Substitutions in a minibinder against a bacterial HEPN domain-containing protein

The target is a bacterial HEPN domain-containing protein, possibly a single domain of it, with this sequence: MIKTSDLQSFMDKVKKAEAGHQLDLSSDEDLSIAIMNLISIEEHLFFTANKTGKTKYFDILNQAREMRKELLKKIIKDYEGEVWCTSKHLLAASMRLFEVGTKAQTKGDSKQAHDFFKKSYDLYNLFWAINLGMLKPDSQLLKLPKKDTPIPYKKSDFLGKISGVIGKILDCCRE

The site combines the target's N-terminal segment with helices and loops toward its C-terminus, and has nonpolar patches bordered by charged residues.

The starting design is a three-helix minibinder of 71 residues: GDGYITLEQFKDIFRKIARRFIARGSEDKPNRQAFRQMVYLAVQVYAKIAEDLDEADDFLDLVLEHQDAFQ

Co-folded model of the target and the binder:
């Protein structure tokens, strides 16, 4: 059930959009990309500390981690439970798939590179679908199948649908 | 009615608004931006009531019925 006050607020905002008023989504998108880079820095510091044996890199890692946690709180309004953990891991996996894709492209394997890039993009948009509230990762809906039924072979279409909608929403304010 | 509407009623409202945006020249760059913003606003309303994947899939399908207005 949707409150009529929420419907009225929606209708008022749609009227402003028709009049050319722009919503600013670019700050949150840029912030999510900055967070992805901080996660990458945390990962590199981990490997650097272990490769060099210099524990000072773990201290810098902790500072980067604390900064990333504070910045992620600006995007995630419900930062407890599975939303918090899932959101961080989605951005981390997306960043890693992007990096693997760039390496495949450098080697000239464009087909594999584009497959990795698509998977990376799908995970990034899934992060946003969850954080915009379209999906609830704490619900039983996002657990293993509720019934002992075969996994639908067309579940990949769902991620593609998410990217087709969420990606366009995020793109609305770049111009 | 009682200060509430159903998801199906909201989806009908969304369809009417989408048709209006398309009729007003969806080929114009400002209209495409406005349409994408309208979809974002609709997602925010949907997010307040979202309960399962079937509802999410149905809402995504509703938006994608008008994907030509996005592009």
């Amino acid at each position: 059930m949707i409150k009529t006050s929420d419907l009225q607020s929606f209708m008022d905002k749609v009227k402003k959009a028709e009049a050319g008023h722009q919503l600013d989504l670019s700050s949150d998108e840029d912030l999510s990309i900055a967070i992805m880079n901080l996660i990458s820095i945390e990962e590199h510091l981990f490997f650097t500390a272990n490769k060099t044996g210099k524990t000072k890199y773990f201290d810098i890692l902790n500072q980067a981690r604390e900064m990333r946690k504070e910045l992620l709180k600006k995007i995630i309004k419900d930062y407890e439970g599975e939303v918090w953990c899932t959101s961080k891991h989605l951005l981390a996996a997306s960043m890693r798939l992007f990096e693997v894709g760039t390496k495949a492209q450098t080697k000239g394997d464009s087909k594999q590179a584009h497959d990795f890039f698509k998977k990376s993009y799908d995970l990034y948009n899934l992060f946003w679908a969850i954080n915009l509230g379209m999906l609830k990762p704490d619900s039983q809906l996002l657990k293993l199948p509720k019934k002992d039924t075969p996994i639908p072979y067309k579940k990949s279409d769902f991620l593609g649908k998410i990217s087709g909608v969420i990606g366009k929403i995020l793109d609305c304010c770049r111009e | 009615g009682d200060g509430y509407i159903t998801l199906e009623q909201f989806k009908d409202i969304f369809r009417k608004i989408a048709r209006r945006f398309i009729a007003r020249g969806s080929e114009d760059k400002p209209n495409r931006q406005a349409f994408r913003q309208m979809v974002y606003l609709a997602v925010q309303v949907y997010a307040k009531i979202a309960e399962d994947l079937d509802e999410a899939d149905d809402f995504l399908d509703l938006v994608l019925e008008h994907q030509d207005a996005f592009q």

All structures are models, and all effects on binding are predicted from them rather than measured. Each mutant is built on and compared with the current lead, initially the starting design.

L53Y replaces a leucine in binder helix 3 that rests against target L141 and F158. The mutant underperforms in silico and is set aside. The tyrosine keeps target F158 but trades L141 for P152, and binder A47 loses a backbone hydrogen bond to target K136. The larger ring may fit this nonpolar patch less well.

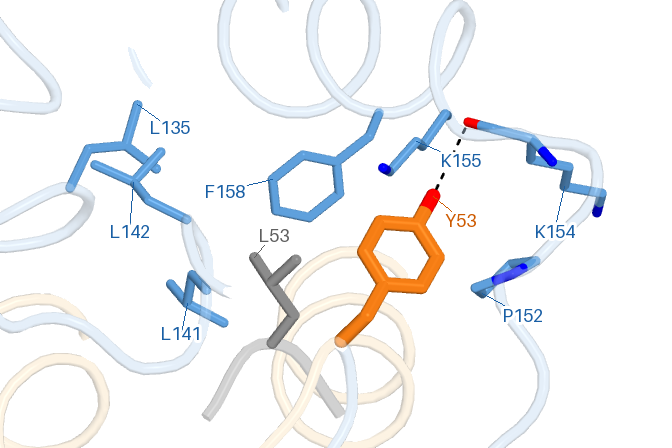
L53Y near target L141, P152 and F158, with the old side chain in gray, the new one in orange and target residues in blue. In every panel, a dashed line is a polar contact in that particular model; the text goes by what most predictions agree on, which may be fewer bonds.

Y40M changes a helix 2 tyrosine that contacts target L23, L25, L132 and I169. It is expected to enhance affinity and becomes the current lead. Methionine retains only target L132 and I169, while new contacts elsewhere include a backbone hydrogen bond from binder P30 to target Q22. Some other contacts lapse, but a flexible nonpolar chain may let the helix settle more comfortably.

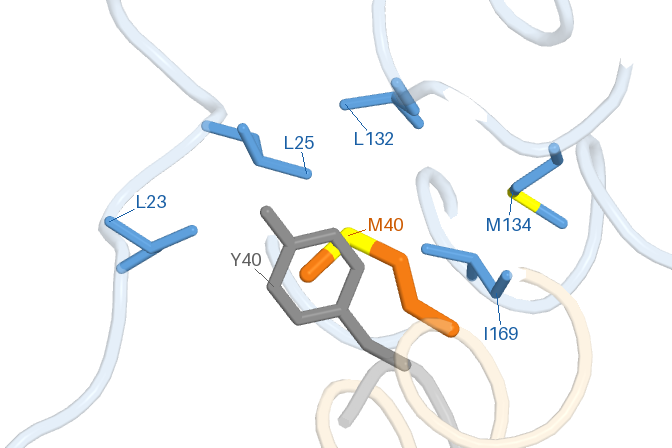
Y40M among target L23, L25, L132, M134 and I169.

I5F alters the binder's N-terminal loop, where isoleucine touches target I2 and L7 and pairs with the I2 backbone. This mutant underperforms severely in silico. It cannot be placed reliably on the target, so its contacts are unknown; the ring possibly crowds the backbone pairing.

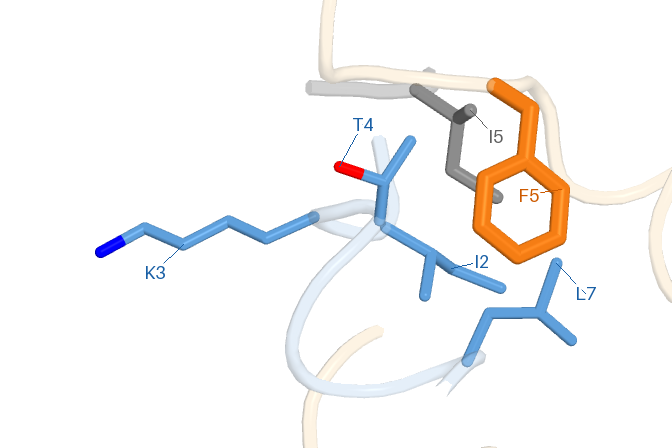
I5F beside target I2, K3, T4 and L7.

I49M/D68N changes a helix 2 isoleucine lying against target I2 and a helix 3 aspartate that forms a salt bridge with target K168. Predicted affinity is essentially unchanged, and the current lead stays. Methionine adds target M1, asparagine hydrogen-bonds to target K168, and binder D54 loses its salt bridge to target K155. Small gains and losses may cancel.

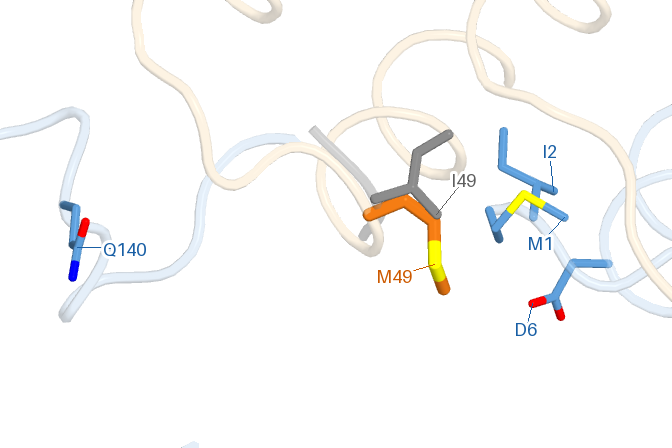
I49M with target M1, I2, D6 and Q140.

F21W enlarges a helix 1 ring that sits on target V14 and E18. The substitution is expected to reduce affinity sharply. No dependable bound arrangement emerges, perhaps because the indole is too large for the space that phenylalanine fills.

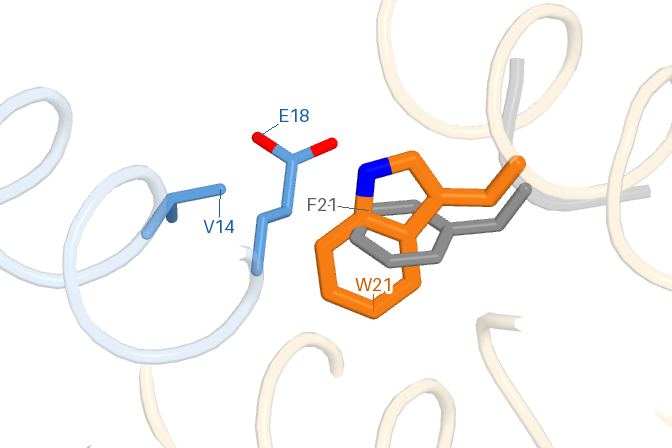
F21W superimposed on the earlier design's pose, with target V14 and E18.

I49Y exchanges the helix 2 isoleucine next to target I2 for tyrosine. The mutant outperforms the current lead in silico and replaces it. Tyrosine spreads across target M1, I2, K3 and D6, hydrogen-bonding to D6 and to the K3 backbone, and binder L7 now meets target I2. A broad ring with a hydroxyl likely suits this partly polar surface, offering bonds that isoleucine and methionine do not make.

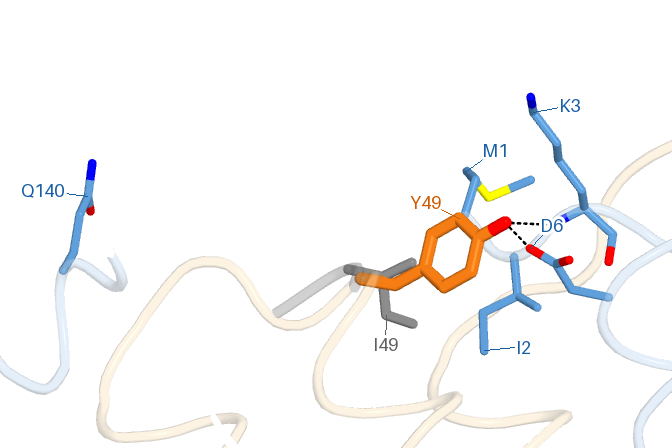
I49Y with target M1, I2, K3, D6 and Q140.

F21I/V45L alters the helix 1 phenylalanine on target V14 and E18, together with a helix 2 valine on target I2 and F10. The pair is expected to reduce affinity and is dropped. Leucine adds target D6, but isoleucine no longer reaches target V14, and binder M40 loses target L132. Poorer coverage of V14 is a plausible cause, although neither substitution is tested alone.

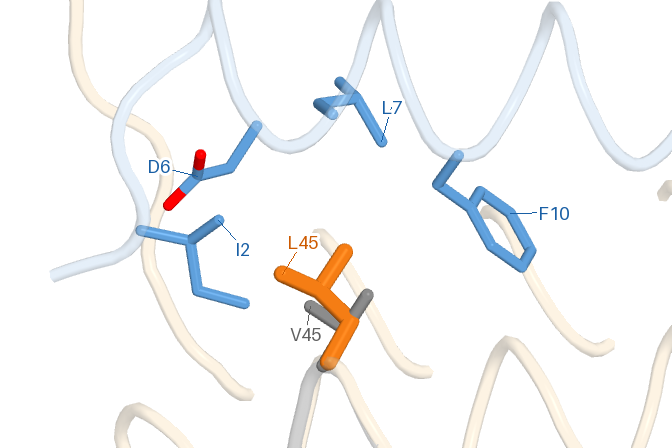
V45L next to target I2, D6, L7 and F10.

L64W replaces a helix 3 leucine that lies along target K161, G164 and V165. In silico, it underperforms by a wide margin. Tryptophan touches the same residues, so its own contacts do not explain the result. Its bulk may disturb the seating of the helices, as binder D61 loses packing against target K161 and binder R36 against target I169.

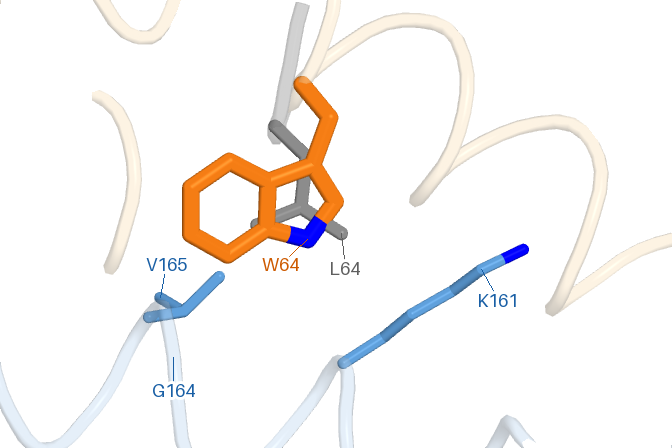
L64W against target K161, G164 and V165.

R32K/V39A changes an arginine paired with target E175 and a valine touching target I169, both in helix 2. Together they are expected to reduce affinity greatly. Neither new residue holds a stable target contact, and binder A34, R36 and Q37 also lose contacts. The missing salt bridge, the missing nonpolar bulk or both may loosen this stretch.

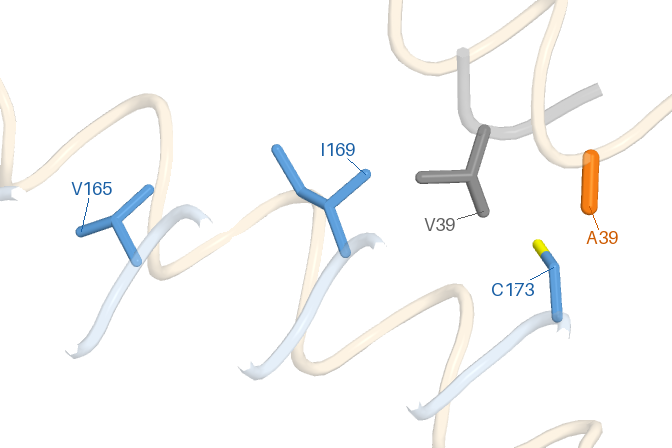
V39A with target V165, I169 and C173.

D57S removes a helix 3 carboxylate that forms salt bridges with target K154 and K161. The mutant performs on a par with the current lead in silico and is not kept. Serine hydrogen-bonds to target K161, suggesting that a neutral polar partner suffices here.

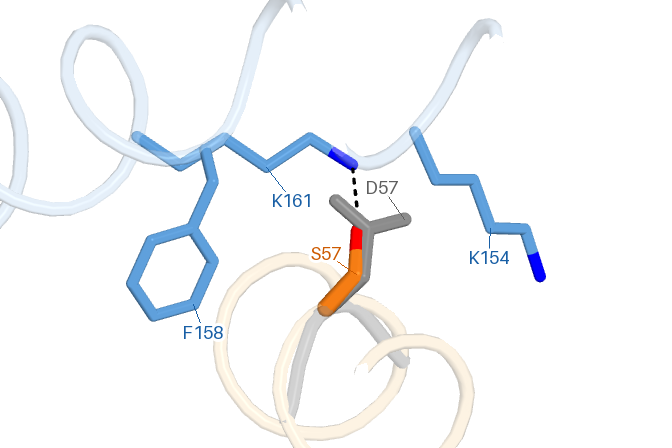
D57S near target K154, F158 and K161.

F10Y/A34L modifies the binder's helix 1 phenylalanine, nestled among target I2, L7 and F10, and a helix 2 alanine facing target A17 and E18. The mutant underperforms heavily in silico, and its position on the target is uncertain. A hydroxyl in a nonpolar cluster or a leucine in a tight gap could each be responsible.

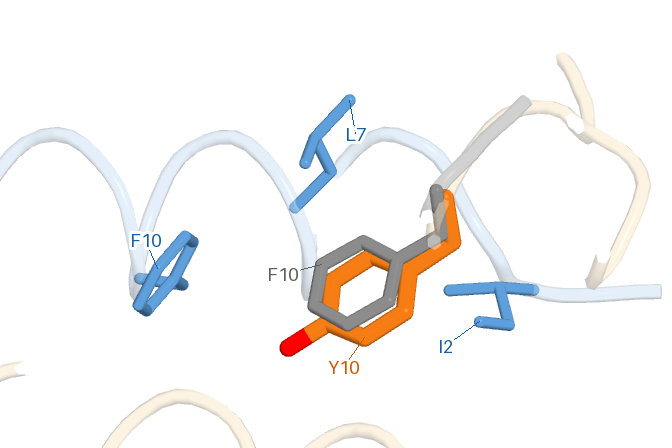
Binder F10Y with target I2, L7 and F10.

A42G/L64P replaces a helix 2 alanine on target F10 and the helix 3 leucine on target K161, G164 and V165. This combination is expected to reduce affinity substantially. Glycine only grazes target F10, proline makes no lasting contact, and the binder shifts, bringing its F35 against target C172 and C173. Both new residues tend to destabilize helices, which probably compounds the lost packing.

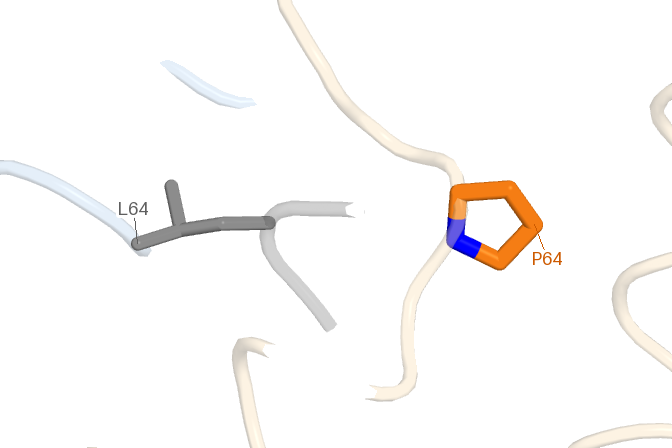
L64P, with the earlier binder superimposed on the new pose and no target residues drawn.

T6I/Y49E changes a loop threonine touching target M1 and the helix 2 tyrosine that spans target M1, I2, K3 and D6. It strongly underperforms the current lead in silico and gives no trustworthy complex. Glutamate would remove the ring and put a negative charge near target D6, a likely penalty, though T6I may also contribute.

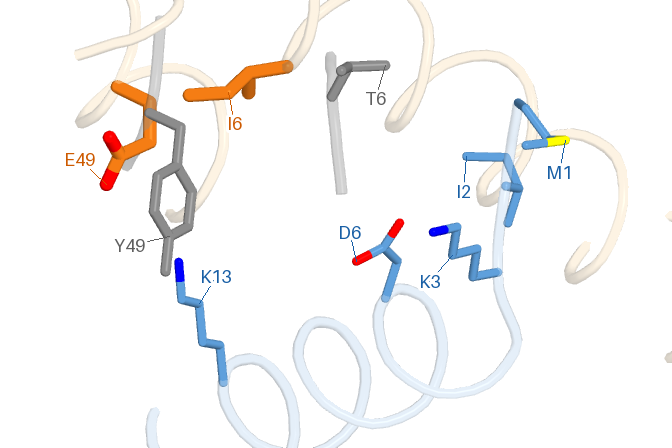
T6I/Y49E with target M1, I2, K3, D6 and K13.

K29L/A47F alters helix 2 at a lysine that brushes target E175 and an alanine that contacts target M134. The pair is expected to enhance affinity, and both substitutions enter the current lead. Phenylalanine reaches target L135, L141 and F158, leucine only skims target C173, and binder Q44 gains contact with target M134. The contacts suggest a benefit from filling the nonpolar patch, but the two effects cannot be separated.

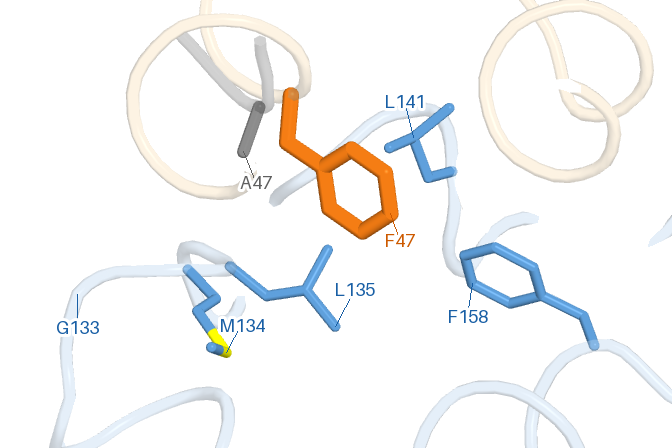
A47F among target G133, M134, L135, L141 and F158.

P30H replaces a proline early in helix 2 whose backbone hydrogen-bonds to target Q22. Expected affinity stays about level, so proline is retained. Histidine preserves that bond and adds others to target Q22 and the E18 backbone. Such bonds may do little more than replace bonds to water.

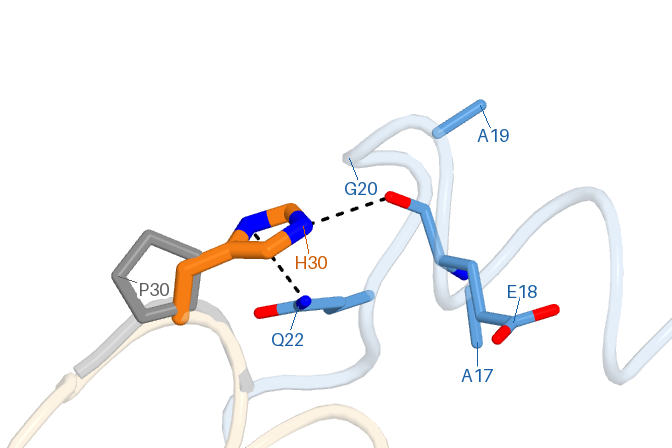
P30H beside target A17, E18 and Q22.

Q37E/Q67M changes two glutamines. Binder Q37, in helix 2, touches target A17 and Q22 and hydrogen-bonds to the L23 backbone; binder Q67, in helix 3, touches target V165 and K168 and hydrogen-bonds to the V165 backbone. The mutant roughly matches the current lead in silico and is not carried forward. Glutamate keeps the bond to target L23, while methionine keeps its packing without the bond, so much of each role appears preserved.

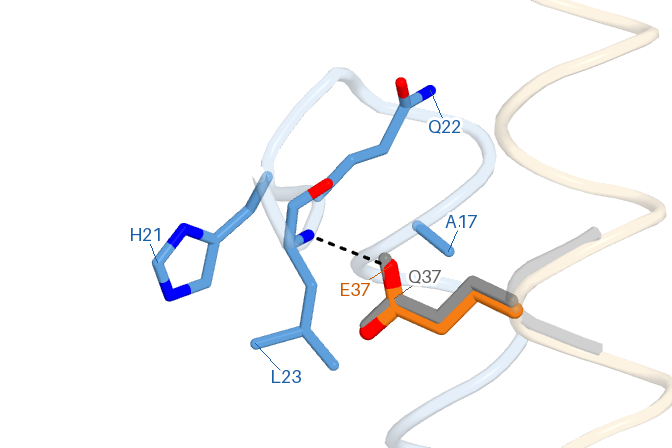
Q37E with target A17, H21, Q22 and L23.

The best design overall carries K29L/Y40M/A47F/I49Y and far outperforms the starting design in silico, with a confidently modelled interface. Its sequence is: GDGYITLEQFKDIFRKIARRFIARGSEDLPNRQAFRQMVMLAVQVYFKYAEDLDEADDFLDLVLEHQDAFQ

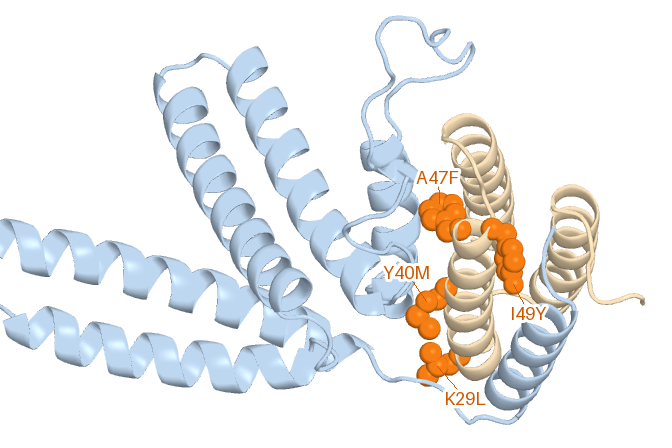
The final complex, with the target in pale blue, the binder in pale orange and side chains that differ from the start as orange spheres.

The predictions favor a binder that covers both parts of the site with closely fitted nonpolar side chains. At the target's N-terminal segment, binder G3 and I5 pair with the backbone, binder I5 and F10 cover target I2 and L7, and binder F21 covers target V14. Binder position 49 does best with tyrosine, which both packs and hydrogen-bonds. Across the site, the favored binder residues are methionine at 40, valine at 39 against target I169, and leucines at 53 and 64. Phenylalanine at 47, tested only alongside K29L, fills the patch around target L141 and F158.

The polar changes tried at binder positions 30, 37, 57, 67 and 68 make little predicted difference. The predictions disfavor larger aromatic side chains at binder positions 5, 21, 53 and 64. Paired substitutions also caution, less directly, against smaller residues at 21 or 39, a hydroxyl at 10, extra bulk at 34, an acid facing target D6, and glycine or proline in the middle of the contacting helices.